Biochemist: The target is a flavodoxin-like domain-containing protein from Alphaproteobacteria, and the binder is a 74-residue minibinder.

Target sequence: MTKLNLLYASEMGTAMEVADNVALIVKEKSIDINQAELNDISMDELSNMNKVLIITSTTGDGDLPMMGEVFWEELSKTQINLKDVEYSVCALGDSSHFHFCGAGKKVDERLEELGARKVLDRHECDGDTEGYEEWATQSLDKLGY

Starting binder: SRKREEMYRIFDKYKDLFKKYGYNPELAEELYEELEELGKEAGEIFKKVAKKHPPFDYEAYIDLLRELKRLFRQ

Predicted structure:
Amino acid sequence: MTKLNLLYASEMGTAMEVADNVALIVKEKSIDINQAELNDISMDELSNMNKVLIITSTTGDGDLPMMGEVFWEELSKTQINLKDVEYSVCALGDSSHFHFCGAGKKVDERLEELGARKVLDRHECDGDTEGYEEWATQSLDKLGY
Amino acid sequence: SRKREEMYRIFDKYKDLFKKYGYNPELAEELYEELEELGKEAGEIFKKVAKKHPPFDYEAYIDLLRELKRLFRQ
Repeated sequence: MTKLNLLYASEMGTAMEVADNVALIVKEKSIDINQAELNDISMDELSNMNKVLIITSTTGDGDLPMMGEVFWEELSKTQINLKDVEYSVCALGDSSHFHFCGAGKKVDERLEELGARKVLDRHECDGDTEGYEEWATQSLDKLGY
Repeated sequence: SRKREEMYRIFDKYKDLFKKYGYNPELAEELYEELEELGKEAGEIFKKVAKKHPPFDYEAYIDLLRELKRLFRQ
């Protein structure tokens, strides 16, 4: 079974908790998993992945937490081709801010621009984590698990 | 690790200040002091990165994080 890459960036711990809980869902389905901070993934490593789920919170200006900022700086500048990558994004945000879910939106848009295939529309949590389990299970179905 | 979590907390604390205002020697000194409290090796990496990036702008800030995440990997 193809390895699932579950990548995350968290500021206050919430996105990390969501990632941990999604990892339990993935493991219960007997899916081989690589769970990692976004900053630990190089562009070369990303280009060799096939199945990717990304969970990220958003800081006040619409940026990723610093846990993902090295990854974002590289992704925003790279010219790699992601044509073999299938993905979905779970974005945590707060609609009281102008840049609601801005980090997840930027990553989603850039991945698609580089040729990755979005298998499920980005999930957006507003001040909570509601719906992430359904997002995870639907994403796994769409990824062929 | 506990130090890796504290590293990210420090970087999240100063991110908007460096991004919005750019180089500020008082902010750079505050950042250095926080990192040196975290570990002497972190302070030395700050000095190395600062020499590469005069002035210490947001690009330097990201390069510093790239170096430090290797230091606190465990």

What is the site like?

Structural biologist: It has a hydrophobic patch, target P65, M66, M67 and V70, among acidic residues such as E11, E37, D40, D61, D63, E69 and E74. Binder helices 1 and 4 face it. These binders exist only on a computer, so every structure and outcome is a prediction.

Biochemist: What do D12E, Y21N and K52E do in round 1?

Structural biologist: Binder D12 packs on target E11 and M66 and hydrogen-bonds to the M66 backbone; the other two have no steady contact. The variant scores above the start and becomes the current lead. E12 keeps those contacts and reaches target P65. Its extra methylene may improve packing despite the like charge of E11, though the mutations share the credit.

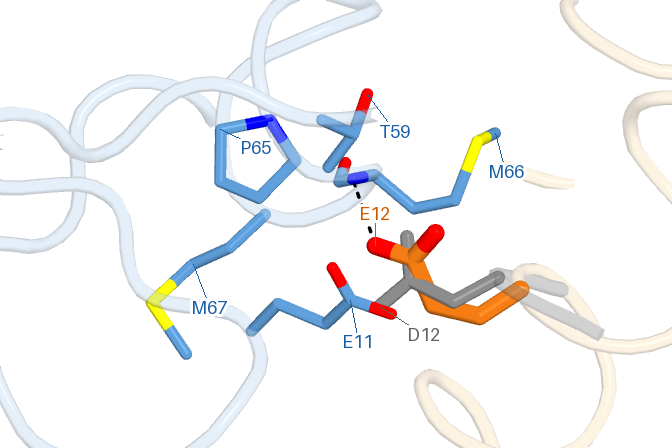
D12E near target E11, P65 and M66, with the old side chain gray, the new one orange and target residues blue. These views use one predicted model apiece and draw its polar contacts as dashes; a bond that most other predictions lack is treated as absent in the text.

Biochemist: Round 2 tries Y8W, F11I and R66I.

Structural biologist: Binder Y8 hydrogen-bonds to target E37 and N39 and lies against M66 and M67. Binder F11 touches target M66, and R66 rests on target V70 while pairing with E74. This scores far below the current lead, with no reliable pose. Losing both the hydroxyl and the positive charge may cost polar anchors.

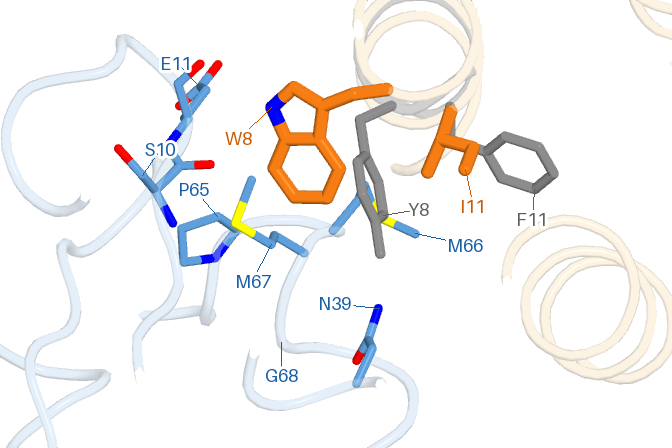
Y8W and F11I, overlaid on the earlier pose, near target N39, M66 and M67.

Biochemist: And Y61M, I62Y and R66I in round 3?

Structural biologist: Binder Y61 grazes target M66, I62 meets target E69 and E73, and R66 pairs with target E74. The result is far below the current lead, and its placement is uncertain. R66I recurs, making the salt bridge a suspect.

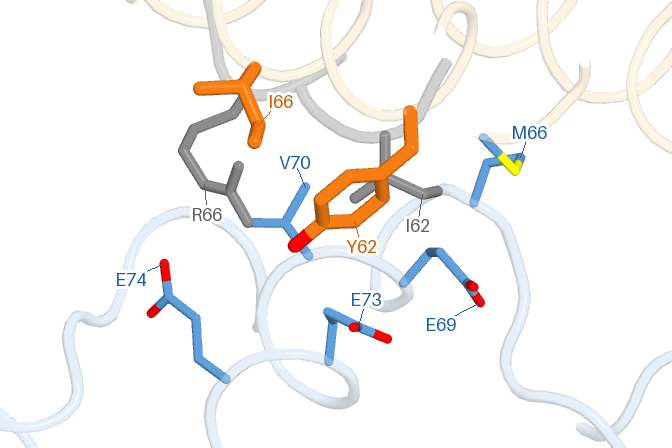
I62Y and R66I near target E69, V70, E73 and E74.

Biochemist: Round 4 brings Y8M, E12A and K69R.

Structural biologist: Binder Y8 and E12 both pack on target M66 and make hydrogen bonds; K69 touches target N39 and V70, bonding to the N39 backbone. Scoring far below the current lead, the variant has no dependable pose. Methionine and alanine probably cannot replace those polar side chains.

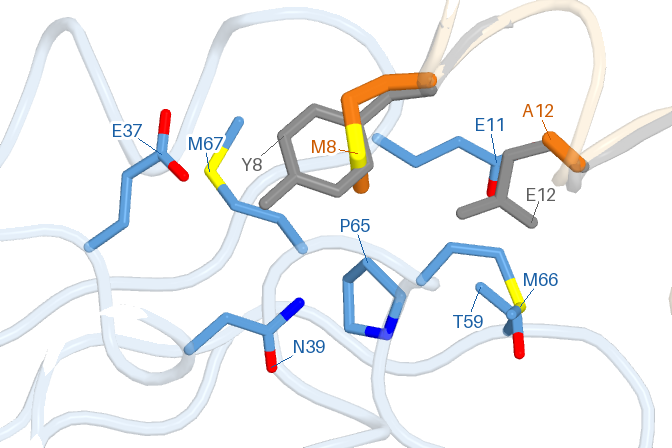
Y8M and E12A, overlaid on the earlier pose, near target E11, E37, N39 and M66.

Biochemist: What about G39S, E59S and K69I in round 5?

Structural biologist: Of these binder residues, only K69 steadily contacts the target, at N39 and V70. This one scores above the current lead and replaces it. I69 gives up the backbone hydrogen bond but keeps the packing. A branched hydrocarbon plausibly suits target V70, though either serine may contribute.

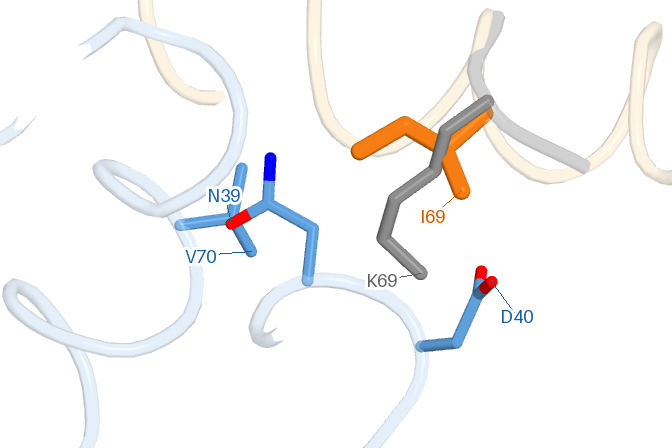
K69I near target N39, D40 and V70.

Biochemist: Round 6 has R4Y, F11V and K19R.

Structural biologist: Binder R4 forms salt bridges with target E37 and D40, K19 with target D63, and F11 touches target M66. The combination scores far below the current lead. R19 keeps its bridge, but Y4 only packs and hydrogen-bonds with E37, and V11 hardly reaches M66. Binder Y8 and E12 also lose hydrogen bonds. Binder R73 gains a bridge to target E37, apparently too little compensation.

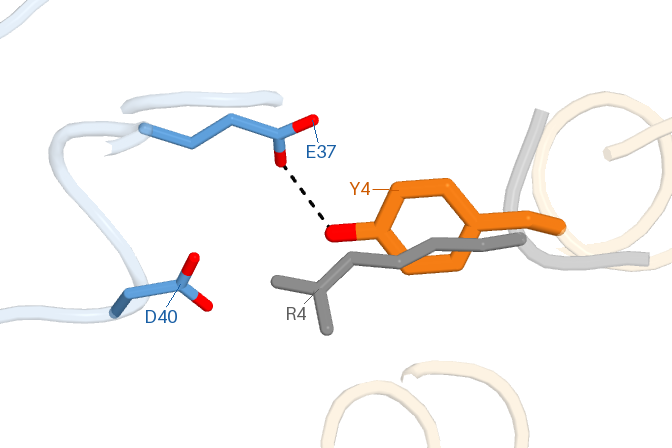
R4Y near target E37 and D40.

Biochemist: How do F11L, E12A and I69V fare in round 7?

Structural biologist: Binder F11 and E12 flank target M66, while I69 covers target N39 and V70. They score below the current lead. L11 only brushes M66, A12 retains just its M66 packing, and V69 loses V70. The smaller side chains seem to leave the patch underfilled.

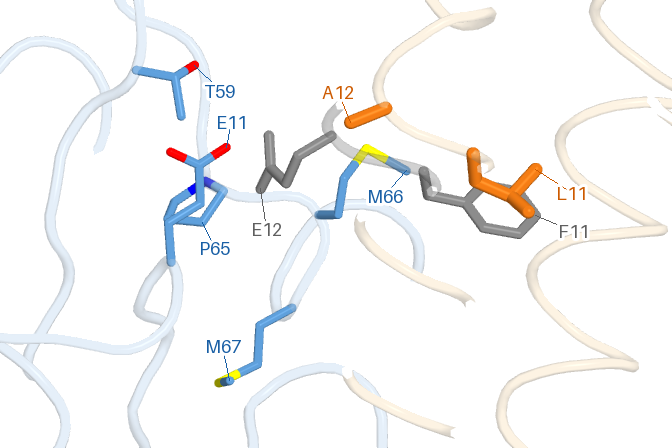
E12A and F11L near target E11, P65 and M66.

Biochemist: Round 8 makes K15L, K19Q and Y58F.

Structural biologist: Binder K15 lies on target M66 and hydrogen-bonds to T59, K19 pairs with target D63, and Y58 hydrogen-bonds to target E69. The score falls far below the current lead's. L15 still touches M66, but all those polar links vanish, suggesting that packing cannot substitute for them.

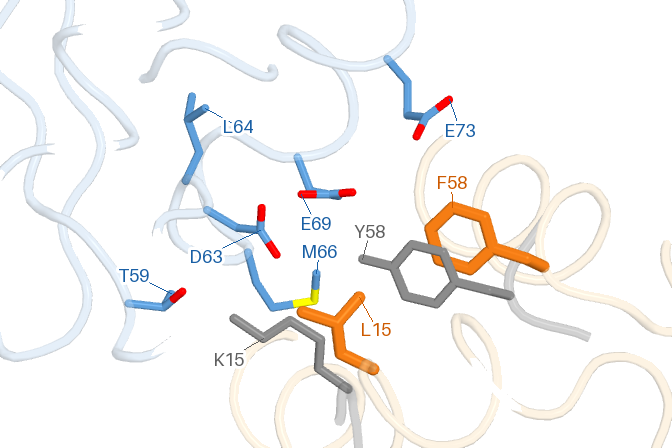
K15L and Y58F near target T59, M66, E69 and E73.

Biochemist: And round 9, with F11M, K15M and Y61F?

Structural biologist: All three binder residues border target M66, Y61 only faintly, and K15 also bonds to target T59. This scores below the current lead. Every replacement packs on M66, so the missing T59 hydrogen bond is a plausible cost.

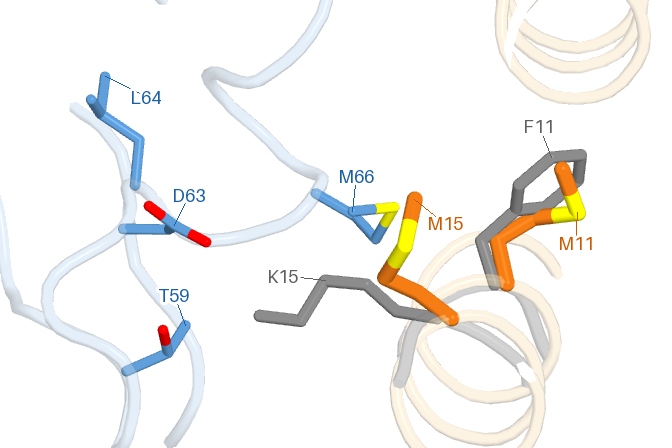
K15M and F11M near target T59, D63 and M66.

Biochemist: Round 10 tries R4E, Y8H and R66Q.

Structural biologist: Binder R4 and Y8 converge on target E37, and R66 pairs with target E74. The variant scores far below the current lead and cannot be placed with confidence. Glutamate would face target E37 and D40, likely turning attraction into repulsion.

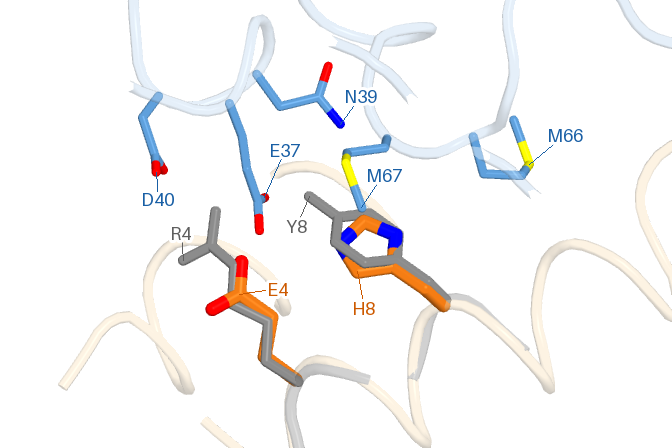
Y8H and R4E, overlaid on the earlier pose, near target E37, N39 and D40.

Biochemist: What of E12D, K15I and I62A in round 11?

Structural biologist: Binder E12 spans target E11, P65 and M66, K15 bonds to target T59, and I62 meets target E69 and E73. Together they score far below the current lead. D12 keeps only its unfavorable closeness to E11, I15 packs without the hydrogen bond, and A62 loses E69. The starting aspartate did pack, so its effect probably depends on its neighbors.

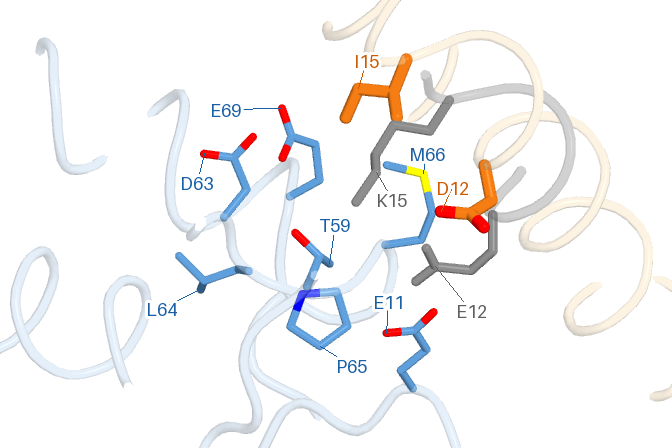
E12D and K15I near target E11, T59, P65 and M66.

Biochemist: Round 12 has R4A, F11L and K20L.

Structural biologist: Binder R4 pairs with target E37 and D40, K20 with target D61, and F11 touches target M66. This scores far below the current lead, leaving no trustworthy pose. Removing positive charges probably weakens predicted binding to this acidic surface.

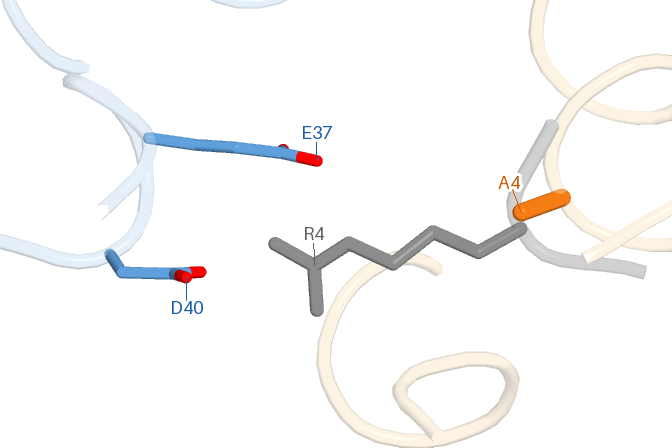
R4A near target E37 and D40.

Biochemist: Round 13 combines E12D, K19F and L65F.

Structural biologist: Binder E12 bonds to the target M66 backbone, K19 pairs with target D63, and L65 sits on target M66 and V70. It scores far below the current lead. D12 loses its hydrogen bond and F19 finds no partner. F65 adds target E69, but binder F11 leaves M66, perhaps crowded out.

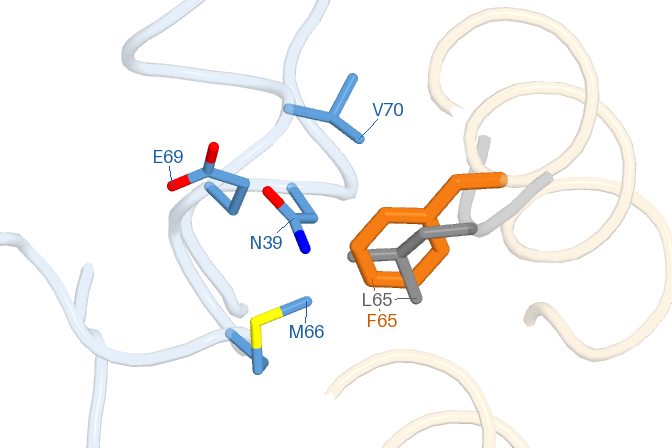
L65F near target M66, E69 and V70.

Biochemist: And F11W, K15H and K20Y in round 14?

Structural biologist: Binder F11 and K15 rest on target M66, with K15 bonding to T59; K20 pairs with target D61. The variant scores far below the current lead, with no convincing pose. Bulkier rings and lost charge could both be responsible.

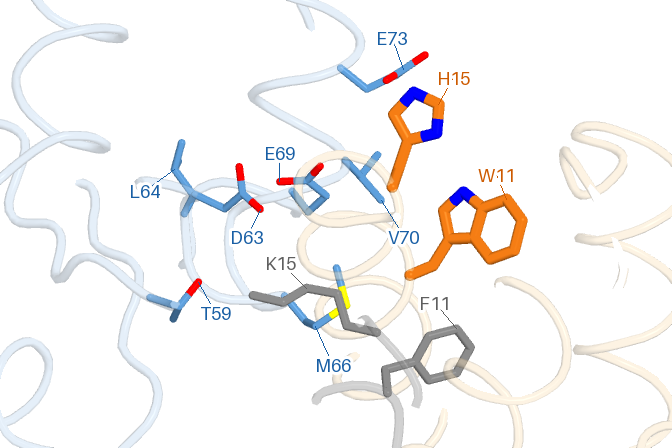
K15H and F11W, overlaid on the earlier pose, near target T59, D63 and M66.

Biochemist: Round 15 makes Y8W, E12P and K15I.

Structural biologist: Each of these binder residues packs on target M66 and hydrogen-bonds nearby. The set scores far below the current lead, and its docking is unresolved. Besides the loss of polar groups, proline likely disrupts binder helix 1.

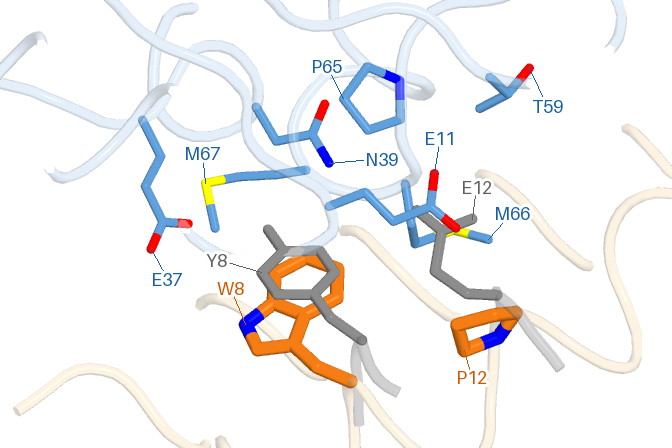
Y8W and E12P near target E11, E37, N39 and M66.

Biochemist: What do N24T, A28I and D57S do in round 16?

Structural biologist: These binder positions, in loops and helix 2, have no steady target contact. The variant scores above the current lead and takes over. The new residues stay off the target too, though binder K19 gains a salt bridge with target D61. Direct contacts do not explain the gain; the binder's fold may shift.

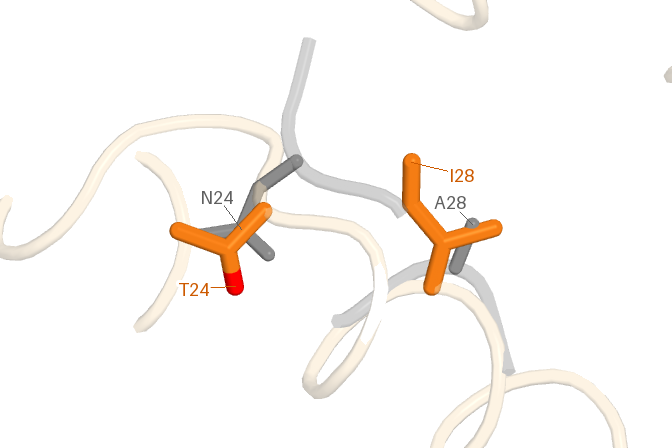
N24T and A28I, with no target residue close enough to draw.

Biochemist: Round 17 brings E12W, K19M and R66Y.

Structural biologist: Binder E12 packs on target E11, P65 and M66, while K19 and R66 pair with target D61 and E74, respectively. The score is far below the current lead's. W12 and M19 only skim the target, and Y66 keeps V70 without the salt bridge. Uncharged bulk seems a poor substitute.

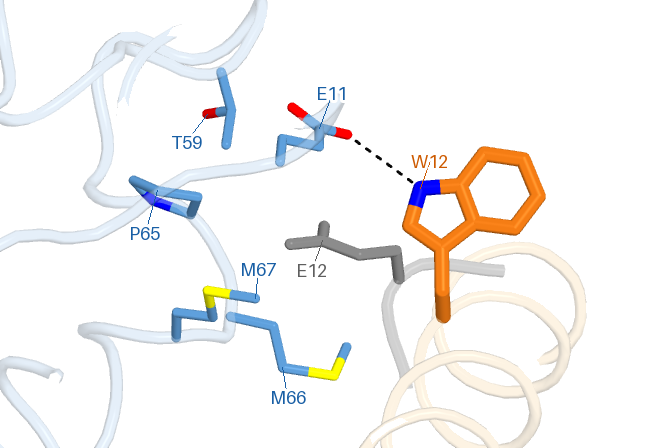
E12W near target E11, P65 and M66.

Biochemist: And Y61R, I62L and R66A in round 18?

Structural biologist: Binder Y61 grazes target M66, I62 touches target E73, and R66 contacts target V70 and E74. This scores far below the current lead. R61 pairs with target E69 and L62 packs on E69 and E73, but A66 loses E74, and binder K15 and Y58 lose hydrogen bonds. The new pairing may come at the expense of the established network.

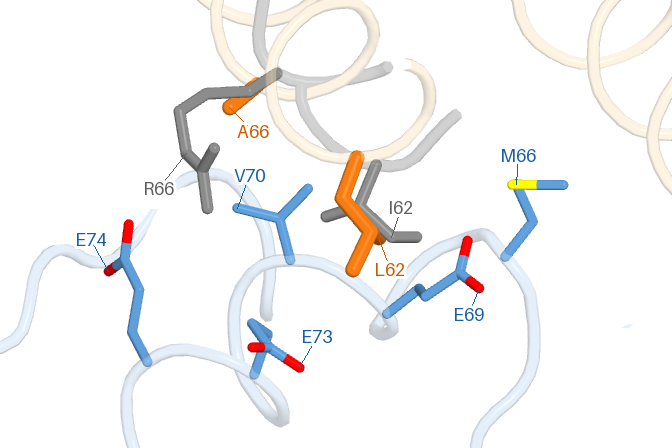
I62L and R66A near target E69, V70, E73 and E74.

Biochemist: Which design is best overall?

Structural biologist: The round 16 design, carrying the mutations of rounds 1, 5 and 16. It scores far above the start, and its predicted interface is confident.

Final binder: SRKREEMYRIFEKYKDLFKKNGYTPELIEELYEELEELSKEAGEIFKKVAKEHPPFSYSAYIDLLRELIRLFRQ

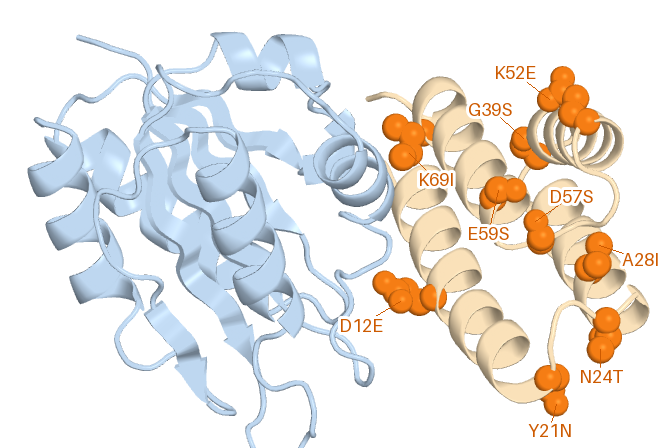
The final complex, target pale blue and binder pale orange, with side chains that differ from the start as orange spheres.

Biochemist: So what does this target want?

Structural biologist: The predictions favor a well-packed hydrophobic center with polar anchors around it. Binder Y8, F11 and L65 cover target M66, with L65 and an isoleucine at 69 on V70. Glutamate at binder 12 reaches target P65 and the M66 backbone. Binder Y8 hydrogen-bonds to target E37 and N39, K15 to target T59, and Y58 to target E69. Positive side chains suit the rim: binder R4 for target E37 and D40, K19 for target D61 or D63, and R66 for target E74.

They disfavor neutralizing or reversing those charges, replacing Y8 or F11, shortening E12, and putting proline in helix 1. Since the mutations come in groups, each position's individual role remains an inference.